The target is an intracellular proteinase inhibitor BsuPI domain-containing protein from a Thermoplasmata archaeon: MKIISVGEKDMVWHFGERVTLNVTVKSSTLLDNVTITIAGLKNKLNQMKLYKSTVIELAKGTDIISFSYSVPTCSPCNRLDPGVYYVNATISRNGEVLAEGSGTVKLVK

The starting binder is a nanobody: QVQLQESGGGLVQAGGSLRLSCAASGNIDSILLMGWYRQAPGKEREFVAGITSSGTLYADSVKGRFTISRDNAKNTVYLQMNSLKPEDTAVYYCAAQEEDSQAHYWGQGTQVTVSS

Structure prediction before any mutation:
């Protein structure tokens, strides 16, 4: 079990934009009851402005898991400055971490 | 409730081409990803190709041979399969994934058979 990518290379999101985050995973077998958790956009108060979690079934080989997200509309109100941020993905099953991966996104006005 | 209907499967000789279609209907406004999976006899279902508003993704085994595309006006996704090989023989399933991904919706599948 691997996370191949979290988002695309050179990904840019605008404040207030509704976006799609694609996580590419690779499994050697079909797995059910798998939890994927996305966390990122940590502001200067150490708050994760992006947090999503869902239970999925992973196909053998390469699979894509997509998440929609509304980027915060007000940079000062969310203490979320323009810049580059990590977006992290974790795959777990029955409380055990199977894979972790990371990507970056540039937030712009 | 999303319904997916595949078409375009059939028998073809190695080196040949087929074009699969998948029409989506129902509550389709929340679909983020549409794609194709395949299952050969005795094997688990595997990802083949997918398309979102952000772009396309292909399994390594089909890169350069298969092309996925979408007609938004018809809510239809196509898989153009070129340079087909006997190992591409499988039932091909269309799949759709909604926002905040809970589970895939699946079509009934269409058989693709590539003879040598």
């Amino acid at each position: 079990m691997k996370i191949i990518s979290v988002g695309e290379k050179d990904m840019v999101w605008h404040f207030g934009e509704r976006v799609t985050l694609n996580v590419t995973v690779k499994s050697s077998t079909l797995l059910d009851n798998v939890t994927i958790t996305i966390a990122g956009l940590k502001n200067k108060l150490n708050q994760m402005k992006l947090y999503k979690s869902t239970v999925i079934e992973l196909a053998k080989g390469t699979d894509i898991i997509s998440f929609s997200y509304s980027v915060p509309t007000c940079s000062p109100c969310n203490r979320l400055d323009p810049g580059v941020y990590y977006v992290n993905a974790t795959i777990s099953r029955n409380g055990e971490v199977l894979a972790e991966g990371s990507g970056t996104v540039k937030l712009v006005k | 409730q999303v319904q997916l209907q595949e078409s375009g499967g059939g028998l073809v000789q190695a080196g040949g081409s087929l074009r699969l279609s998948c029409a989506a209907s129902g509550n389709i406004d929340s679909i983020l990803l549409m794609g194709w999976y395949r299952q050969a006899p005795g094997k688990e279902r595997e990802f083949v190709a997918g398309i979102t508003s952000s772009g396309t993704l292909y399994a390594d085994s089909v890169k350069g041979r298969f092309t996925i595309s979408r007609d938004n006006a018809k809510n239809t996704v196509y898989l153009q399969m070129n340079s087909l090989k006997p190992e591409d023989t499988a039932v091909y399933y269309c799949a759709a994934q909604e926002e905040d991904s809970q589970a895939h919706y699946w079509g009934q599948g269409t058989q693709v058979t590539v003879s040598s």

The site lies mainly on the target's strands, where the stretch from Asp63 to Ser68 offers hydrophobic side chains and hydrogen-bonding groups, with the charged Arg18 and Lys52 nearby. The nanobody meets it with both framework residues and CDR loops, chiefly CDR3. Numbering is sequential along each chain and follows no antibody scheme.

All structures and binding outcomes here are computed, not measured. Each trial mutates the baseline, meaning the best design so far.

Problem: What happens when the binder takes threonine 52 to aspartate in CDR2 and glutamate 99 to tryptophan in CDR3?

Solution: The variant is far inferior by the score and is dropped. Binder Glu99 forms a salt bridge with target Arg18 and a hydrogen bond with target Ser68, while binder Thr52 only grazes target Asn22. The variant cannot be placed reliably on the target. Losing the charge pair is a plausible cause, though either mutation could contribute.

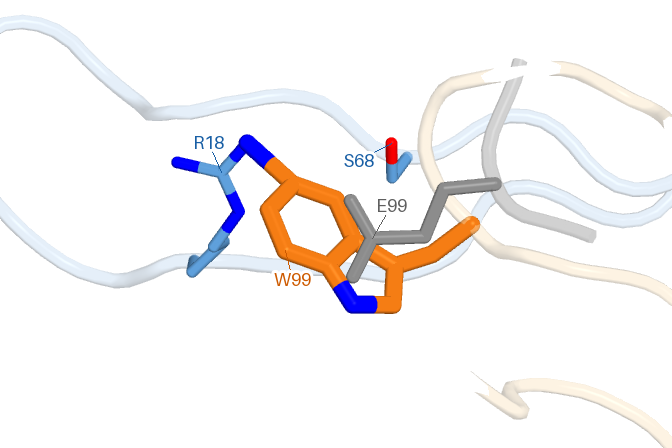
Glutamate 99 to tryptophan, with the old side chain in gray, the new one in orange and target Arg18 and Ser68 in blue. In every panel, a dashed line is a polar contact in that particular model; the text goes by what most predictions agree on, which may be fewer bonds.

Problem: How does the binder fare with threonine 52 to valine and, in CDR3, serine 101 to aspartate?

Solution: By the score it is far inferior, so the baseline stays. Both original residues sit at the margin, Thr52 near target Asn22 and Ser101 near target Ile56 and Ile65. No dependable binding mode emerges, and such faint contacts do not explain so large a loss.

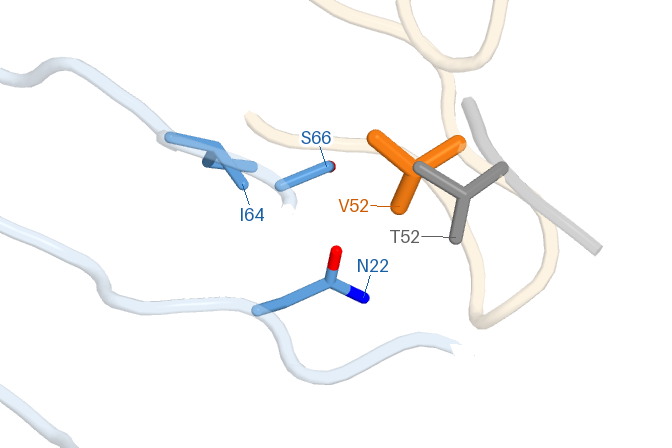
Threonine 52 to valine beside target Asn22, Ile64 and Ser66.

Problem: What follows from glutamate 99 to tyrosine with serine 101 to asparagine, both in CDR3?

Solution: This pair is inferior by the score and is not kept. Its position on the target is uncertain. Tyrosine can hydrogen-bond, but it lacks the charge that pairs binder Glu99 with target Arg18, which may account for part of the decline.

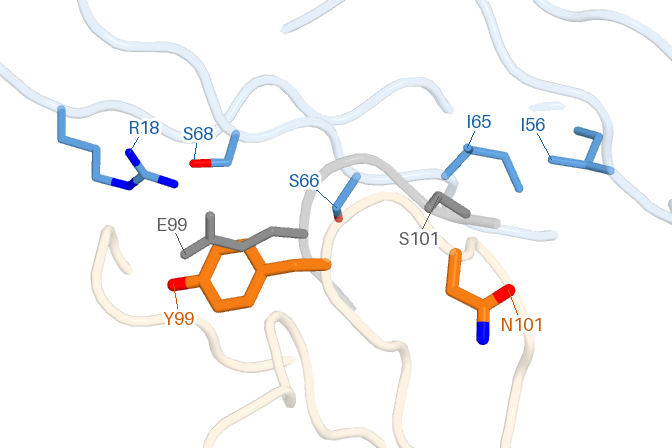
Glutamate 99 to tyrosine and serine 101 to asparagine, with target Arg18, Ile56, Ile65, Ser66 and Ser68.

Problem: In CDR2, what is the effect of serine 54 to threonine with leucine 57 to aspartate?

Solution: The result is far inferior by the score, and the baseline holds. Binder Ser54 skims target Thr20, and binder Leu57 skims target Ile64. The variant has no trustworthy pose. A short, charged side chain may be costly beside that isoleucine, but the trial does not separate the mutations.

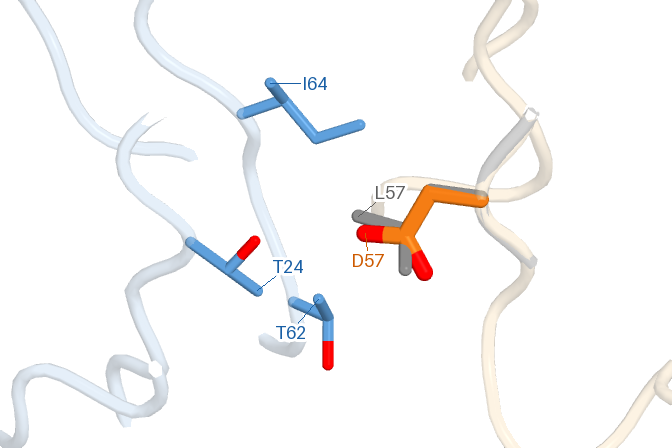
Leucine 57 to aspartate, overlaid on the baseline pose near target Thr24, Thr62 and Ile64.

Problem: Suppose CDR3 takes glutamine 97 to glycine and serine 101 to leucine. How does it compare?

Solution: It is far inferior by the score and is set aside. Binder Gln97 hydrogen-bonds to the backbone of target Ile64 and Ser66 and rests against Ile65 and Ser66. Glycine removes that side chain and loosens the loop, a likely reason no clear complex forms in the model, although Leu101 may share the blame.

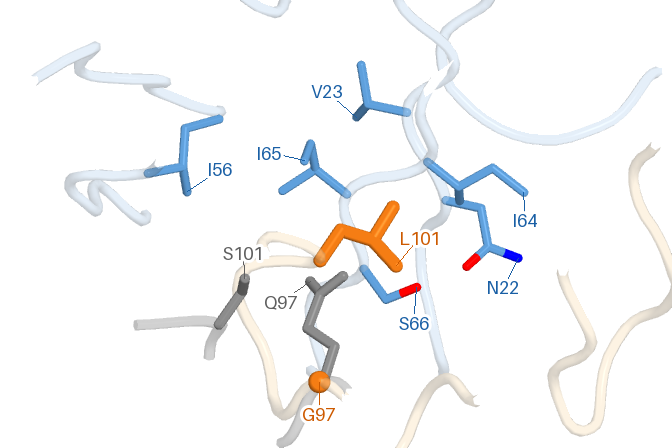
Glutamine 97 to glycine and serine 101 to leucine, overlaid on the baseline pose near target Ile56, Ile64, Ile65 and Ser66.

Problem: What about leucine 33 to isoleucine in CDR1 with aspartate 100 to leucine in CDR3?

Solution: Far inferior by the score, this variant is also discarded. Binder Leu33 lightly touches target Ile64 and Ser66, while binder Asp100 makes a salt bridge with target Lys52. The new contacts cannot be read reliably, but leucine cannot make that bridge, which probably matters.

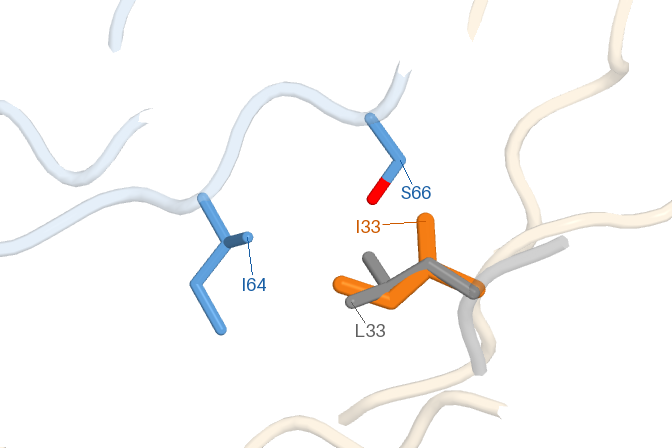
Leucine 33 to isoleucine next to target Ile64 and Ser66.

Problem: How does CDR3 respond to glutamate 99 to aspartate plus glutamine 102 to aspartate?

Solution: The design is far inferior by the score, leaving the baseline unchanged. Binder Glu99 reaches target Arg18 and Ser68, and binder Gln102 hydrogen-bonds to target Thr54. The variant finds no convincing placement. Both side chains become shorter and one gains a charge, so reach or electrostatics could be responsible.

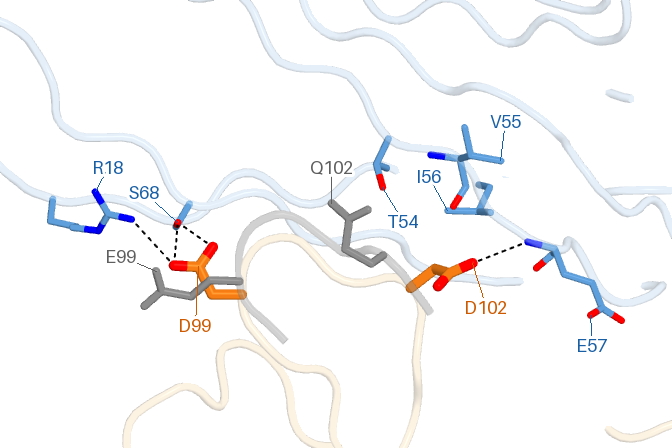
Glutamate 99 to aspartate and glutamine 102 to aspartate, with target Arg18, Thr54, Val55 and Ser68.

Problem: What comes of leucine 32 to phenylalanine in CDR1 and serine 53 to isoleucine in CDR2?

Solution: By the score the pair is far inferior, and neither mutation stays. Binder Leu32 nestles against target Thr20, Ser66, Phe67 and Ser68, whereas binder Ser53 hardly reaches Thr20. The larger replacements may crowd this patch, but the variant's pose is too uncertain to confirm it.

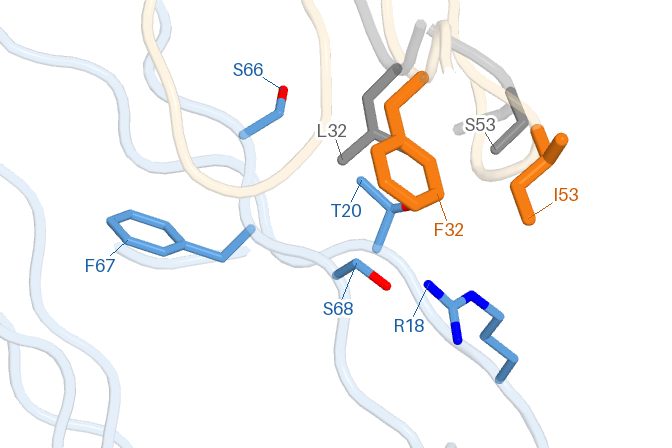
Leucine 32 to phenylalanine and serine 53 to isoleucine, with target Thr20, Ser66, Phe67 and Ser68.

Problem: What do serine 101 to valine and histidine 104 to arginine do in CDR3?

Solution: The variant is superior by the score and becomes the baseline. Binder His104 only brushes target Asp63. Arg104 forms a salt bridge with it, lies against target Ile56 and hydrogen-bonds to the backbone of target Glu57 and Ile64. Val101 merely grazes target Thr54, so the long, positive arginine looks like the main contributor, though it is not tested alone. Elsewhere, binder Arg45 gains a salt bridge with target Glu57, and binder Ser54 gains hydrogen bonds to target Glu8 and Asn22.

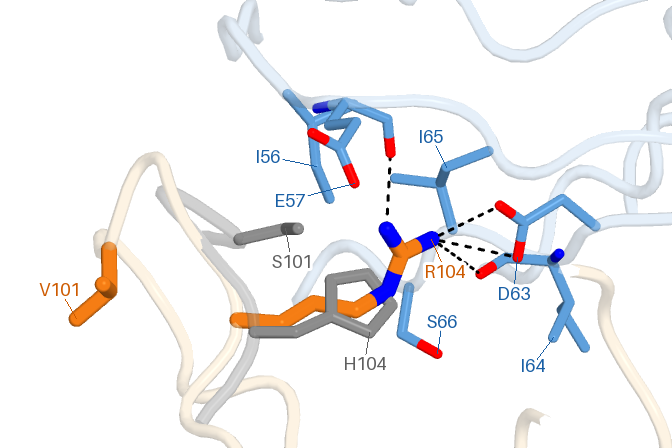
Histidine 104 to arginine and serine 101 to valine, with target Ile56, Glu57, Asp63 and Ile64.

Problem: How does leucine 57 to glutamate, alone in CDR2, compare?

Solution: It is about level by the score, so Leu57 stays. In this baseline the leucine leans on target Thr62 and Ile64, and glutamate keeps only Ile64. Its methylene groups may supply enough packing, and the Thr62 contact appears to count for little.

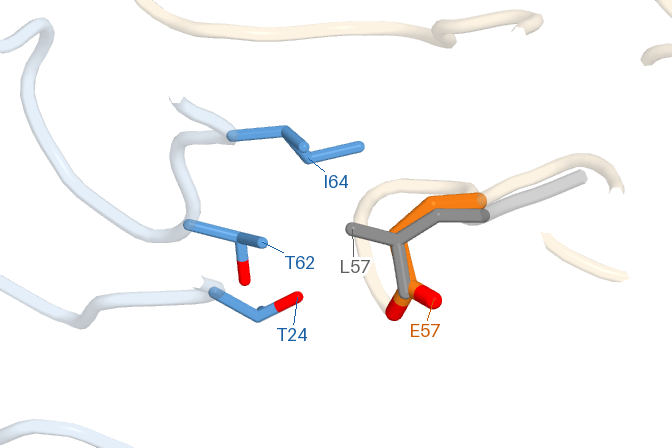
Leucine 57 to glutamate beside target Thr24, Thr62 and Ile64.

Problem: What happens with leucine 32 to serine in CDR1?

Solution: Serine is inferior by the score and is not adopted. It trades leucine's packing against target Ser66, Phe67 and Ser68 for a hydrogen bond to Ser66. Binder Leu33 and Val101 pick up contacts with target Ser66 and Thr54 respectively, while binder Phe47 loses target Asp63. This single mutation suggests that nonpolar coverage here is worth more than the hydrogen bond.

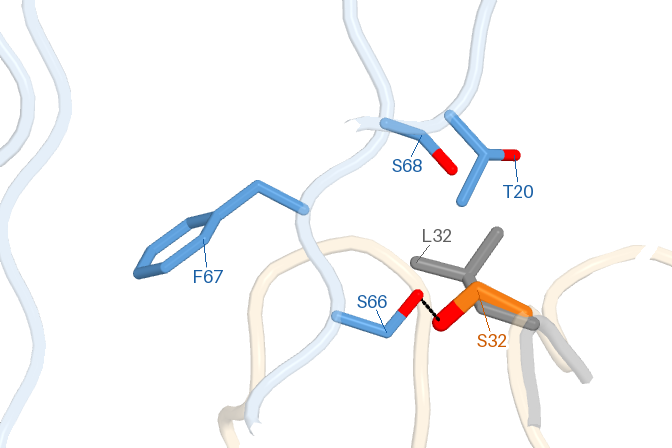
Leucine 32 to serine against target Thr20, Ser66, Phe67 and Ser68.

Problem: Where does the binder land with leucine 32 to asparagine and arginine 104 to histidine?

Solution: It is far inferior by the score, and the baseline remains. No reliable pose is found. The mutations replace both the leucine covering target Phe67 and the arginine pairing with target Asp63, so two separate patches probably weaken at once.

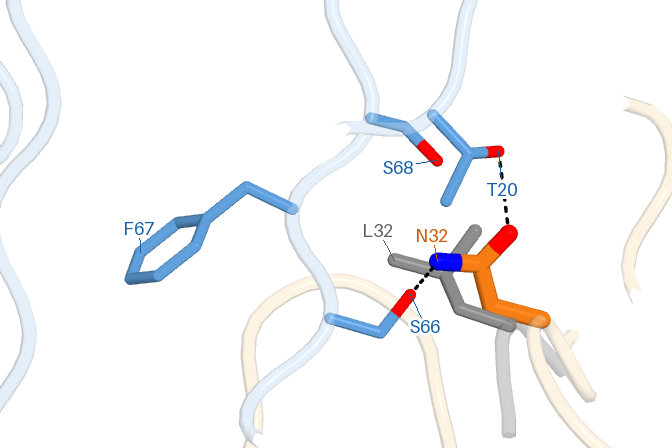
Leucine 32 to asparagine near target Thr20, Ser66, Phe67 and Ser68.

Problem: What does glutamine 102 to aspartate do by itself in CDR3?

Solution: It is superior by the score and joins the baseline. Binder Gln102 by now only skirts target Thr54, Val55 and Ile56. Asp102 hydrogen-bonds to Thr54 and the Val55 backbone and presses against Val55, as suits a compact hydrogen-bond acceptor. Binder Leu33 also settles onto target Ser66, and binder Gln97 onto target Ile56 and Ile65. The earlier loss involving this mutation may therefore reflect its partner, Asp99, or the different baseline.

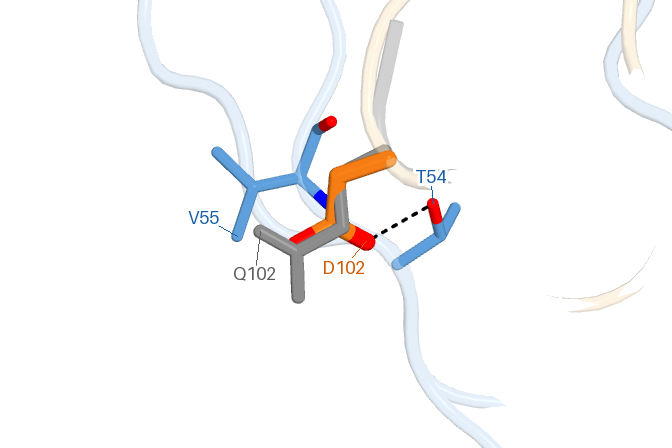
Glutamine 102 to aspartate with target Thr54 and Val55.

Problem: How does CDR2 fare with threonine 52 to serine and serine 54 to threonine?

Solution: By the score this design is superior, and both mutations carry forward. Binder Ser52 keeps the hydrogen bond to target Asn22 but gives up the packing there. Binder Thr54 retains the bonds to target Glu8 and Asn22 and adds packing against Glu8. Binder Asp102 gains packing with target Thr54, while binder Glu46 and Gln97 lose it with target Lys60 and Ile65 respectively. Moving a methyl group while keeping both hydroxyls may improve the fit, but neither mutation can be credited alone.

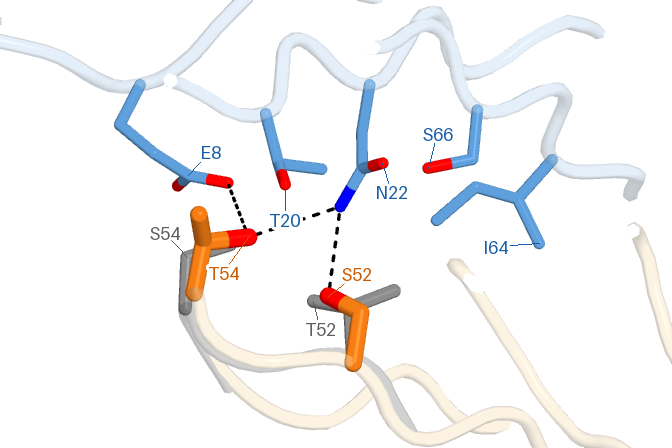
Threonine 52 to serine and serine 54 to threonine, with target Glu8, Thr20 and Asn22.

Problem: What results from leucine 32 to isoleucine with aspartate 102 to isoleucine in the binder?

Solution: The combination is far inferior by the score and is dropped. Binder Ile32 still covers target Ser66 and Phe67 but misses Ser68. Binder Ile102 touches target Thr54 and Val55 without aspartate's hydrogen bonds. The backbone bond between binder Ala103 and target Val55 also disappears, as do the salt bridge from binder Asp100 to target Lys52 and the packing of binder Gln97 against target Ile56. Asp102 may help hold the surrounding loop in place.

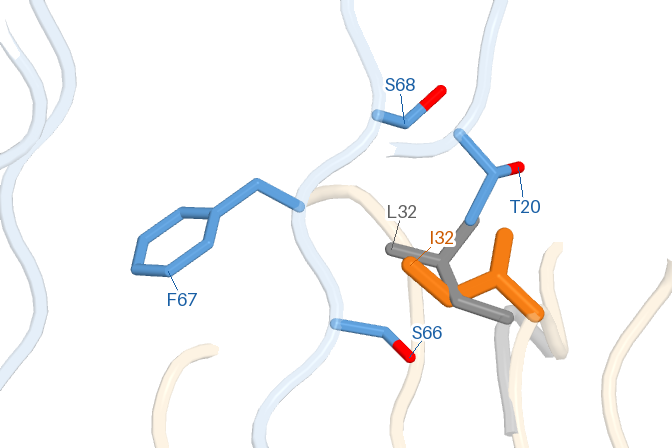
Leucine 32 to isoleucine beside target Thr20, Ser66, Phe67 and Ser68.

Problem: And if the binder takes serine 53 to threonine with aspartate 102 to tyrosine?

Solution: That variant is far inferior by the score, so the baseline stands. Either residue at binder position 53 scarcely meets target Thr20. Tyr102 rests on target Val55 but loses the hydrogen bonds to it and to target Thr54, and binder Ala103 again loses its backbone bond. The contacts point to position 102 as the likelier cause.

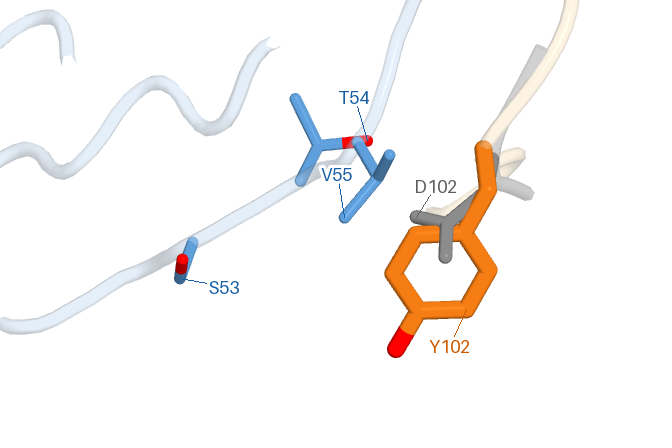
Aspartate 102 to tyrosine with target Ser53, Thr54 and Val55.

Problem: What is the effect of leucine 33 to phenylalanine in CDR1?

Solution: Phenylalanine is inferior by the score, and Leu33 stays. Leucine contacts both target Ile64 and Ser66, whereas the ring keeps only Ile64. Binder Glu46 regains target Lys60, but binder Asp102 loses its packing against target Thr54. The larger, flatter side chain seems to fit this surface less well.

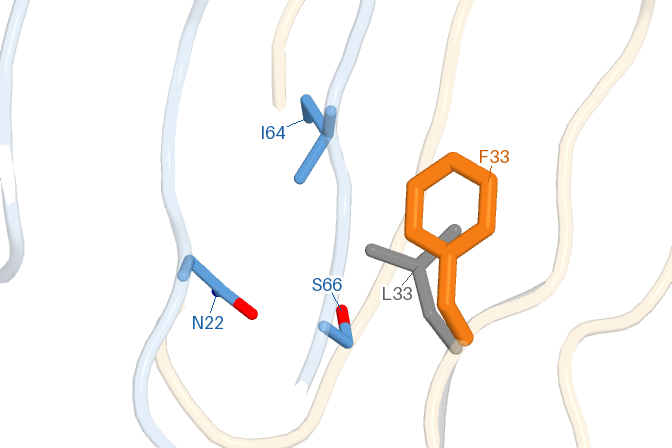
Leucine 33 to phenylalanine near target Asn22, Ile64 and Ser66.

The best design carries threonine 52 to serine, serine 54 to threonine, serine 101 to valine, glutamine 102 to aspartate and histidine 104 to arginine. It is far superior to the start by the score, and its interface is predicted with confidence.

Its sequence is: QVQLQESGGGLVQAGGSLRLSCAASGNIDSILLMGWYRQAPGKEREFVAGISSTGTLYADSVKGRFTISRDNAKNTVYLQMNSLKPEDTAVYYCAAQEEDVDARYWGQGTQVTVSS

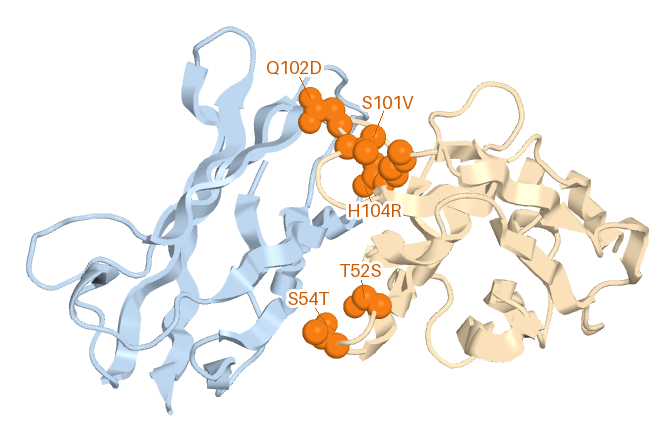
The whole final complex, with the target in pale blue, the binder in pale orange and side chains that differ from the start as orange spheres.

Against this target, the predictions favor a CDR3 that matches charges and bonds to exposed backbone. Binder Glu99, Asp100 and Arg104 pair with target Arg18, Lys52 and Asp63 respectively. Binder Gln97 bonds to the backbone of target Ile64 and Ser66, and binder Asp102 and Ala103 to that of target Val55.

In CDR1 they favor leucines at 32 and 33, covering the target strand from Ile64 to Ser68. In CDR2 they favor small hydroxyl side chains at 52 and 54, facing target Asn22 and Glu8, while position 57 accepts leucine or glutamate. Framework Tyr37, Glu44, Arg45 and Phe47 complete the modelled interface, though no trial varies them.

The predictions disfavor serine at binder position 32 and phenylalanine at 33. With less certainty, because the evidence comes from paired mutations, they also argue against shortening or neutralizing Glu99, replacing Gln97, Asp100 or Arg104, and putting a bulky, uncharged side chain at 102.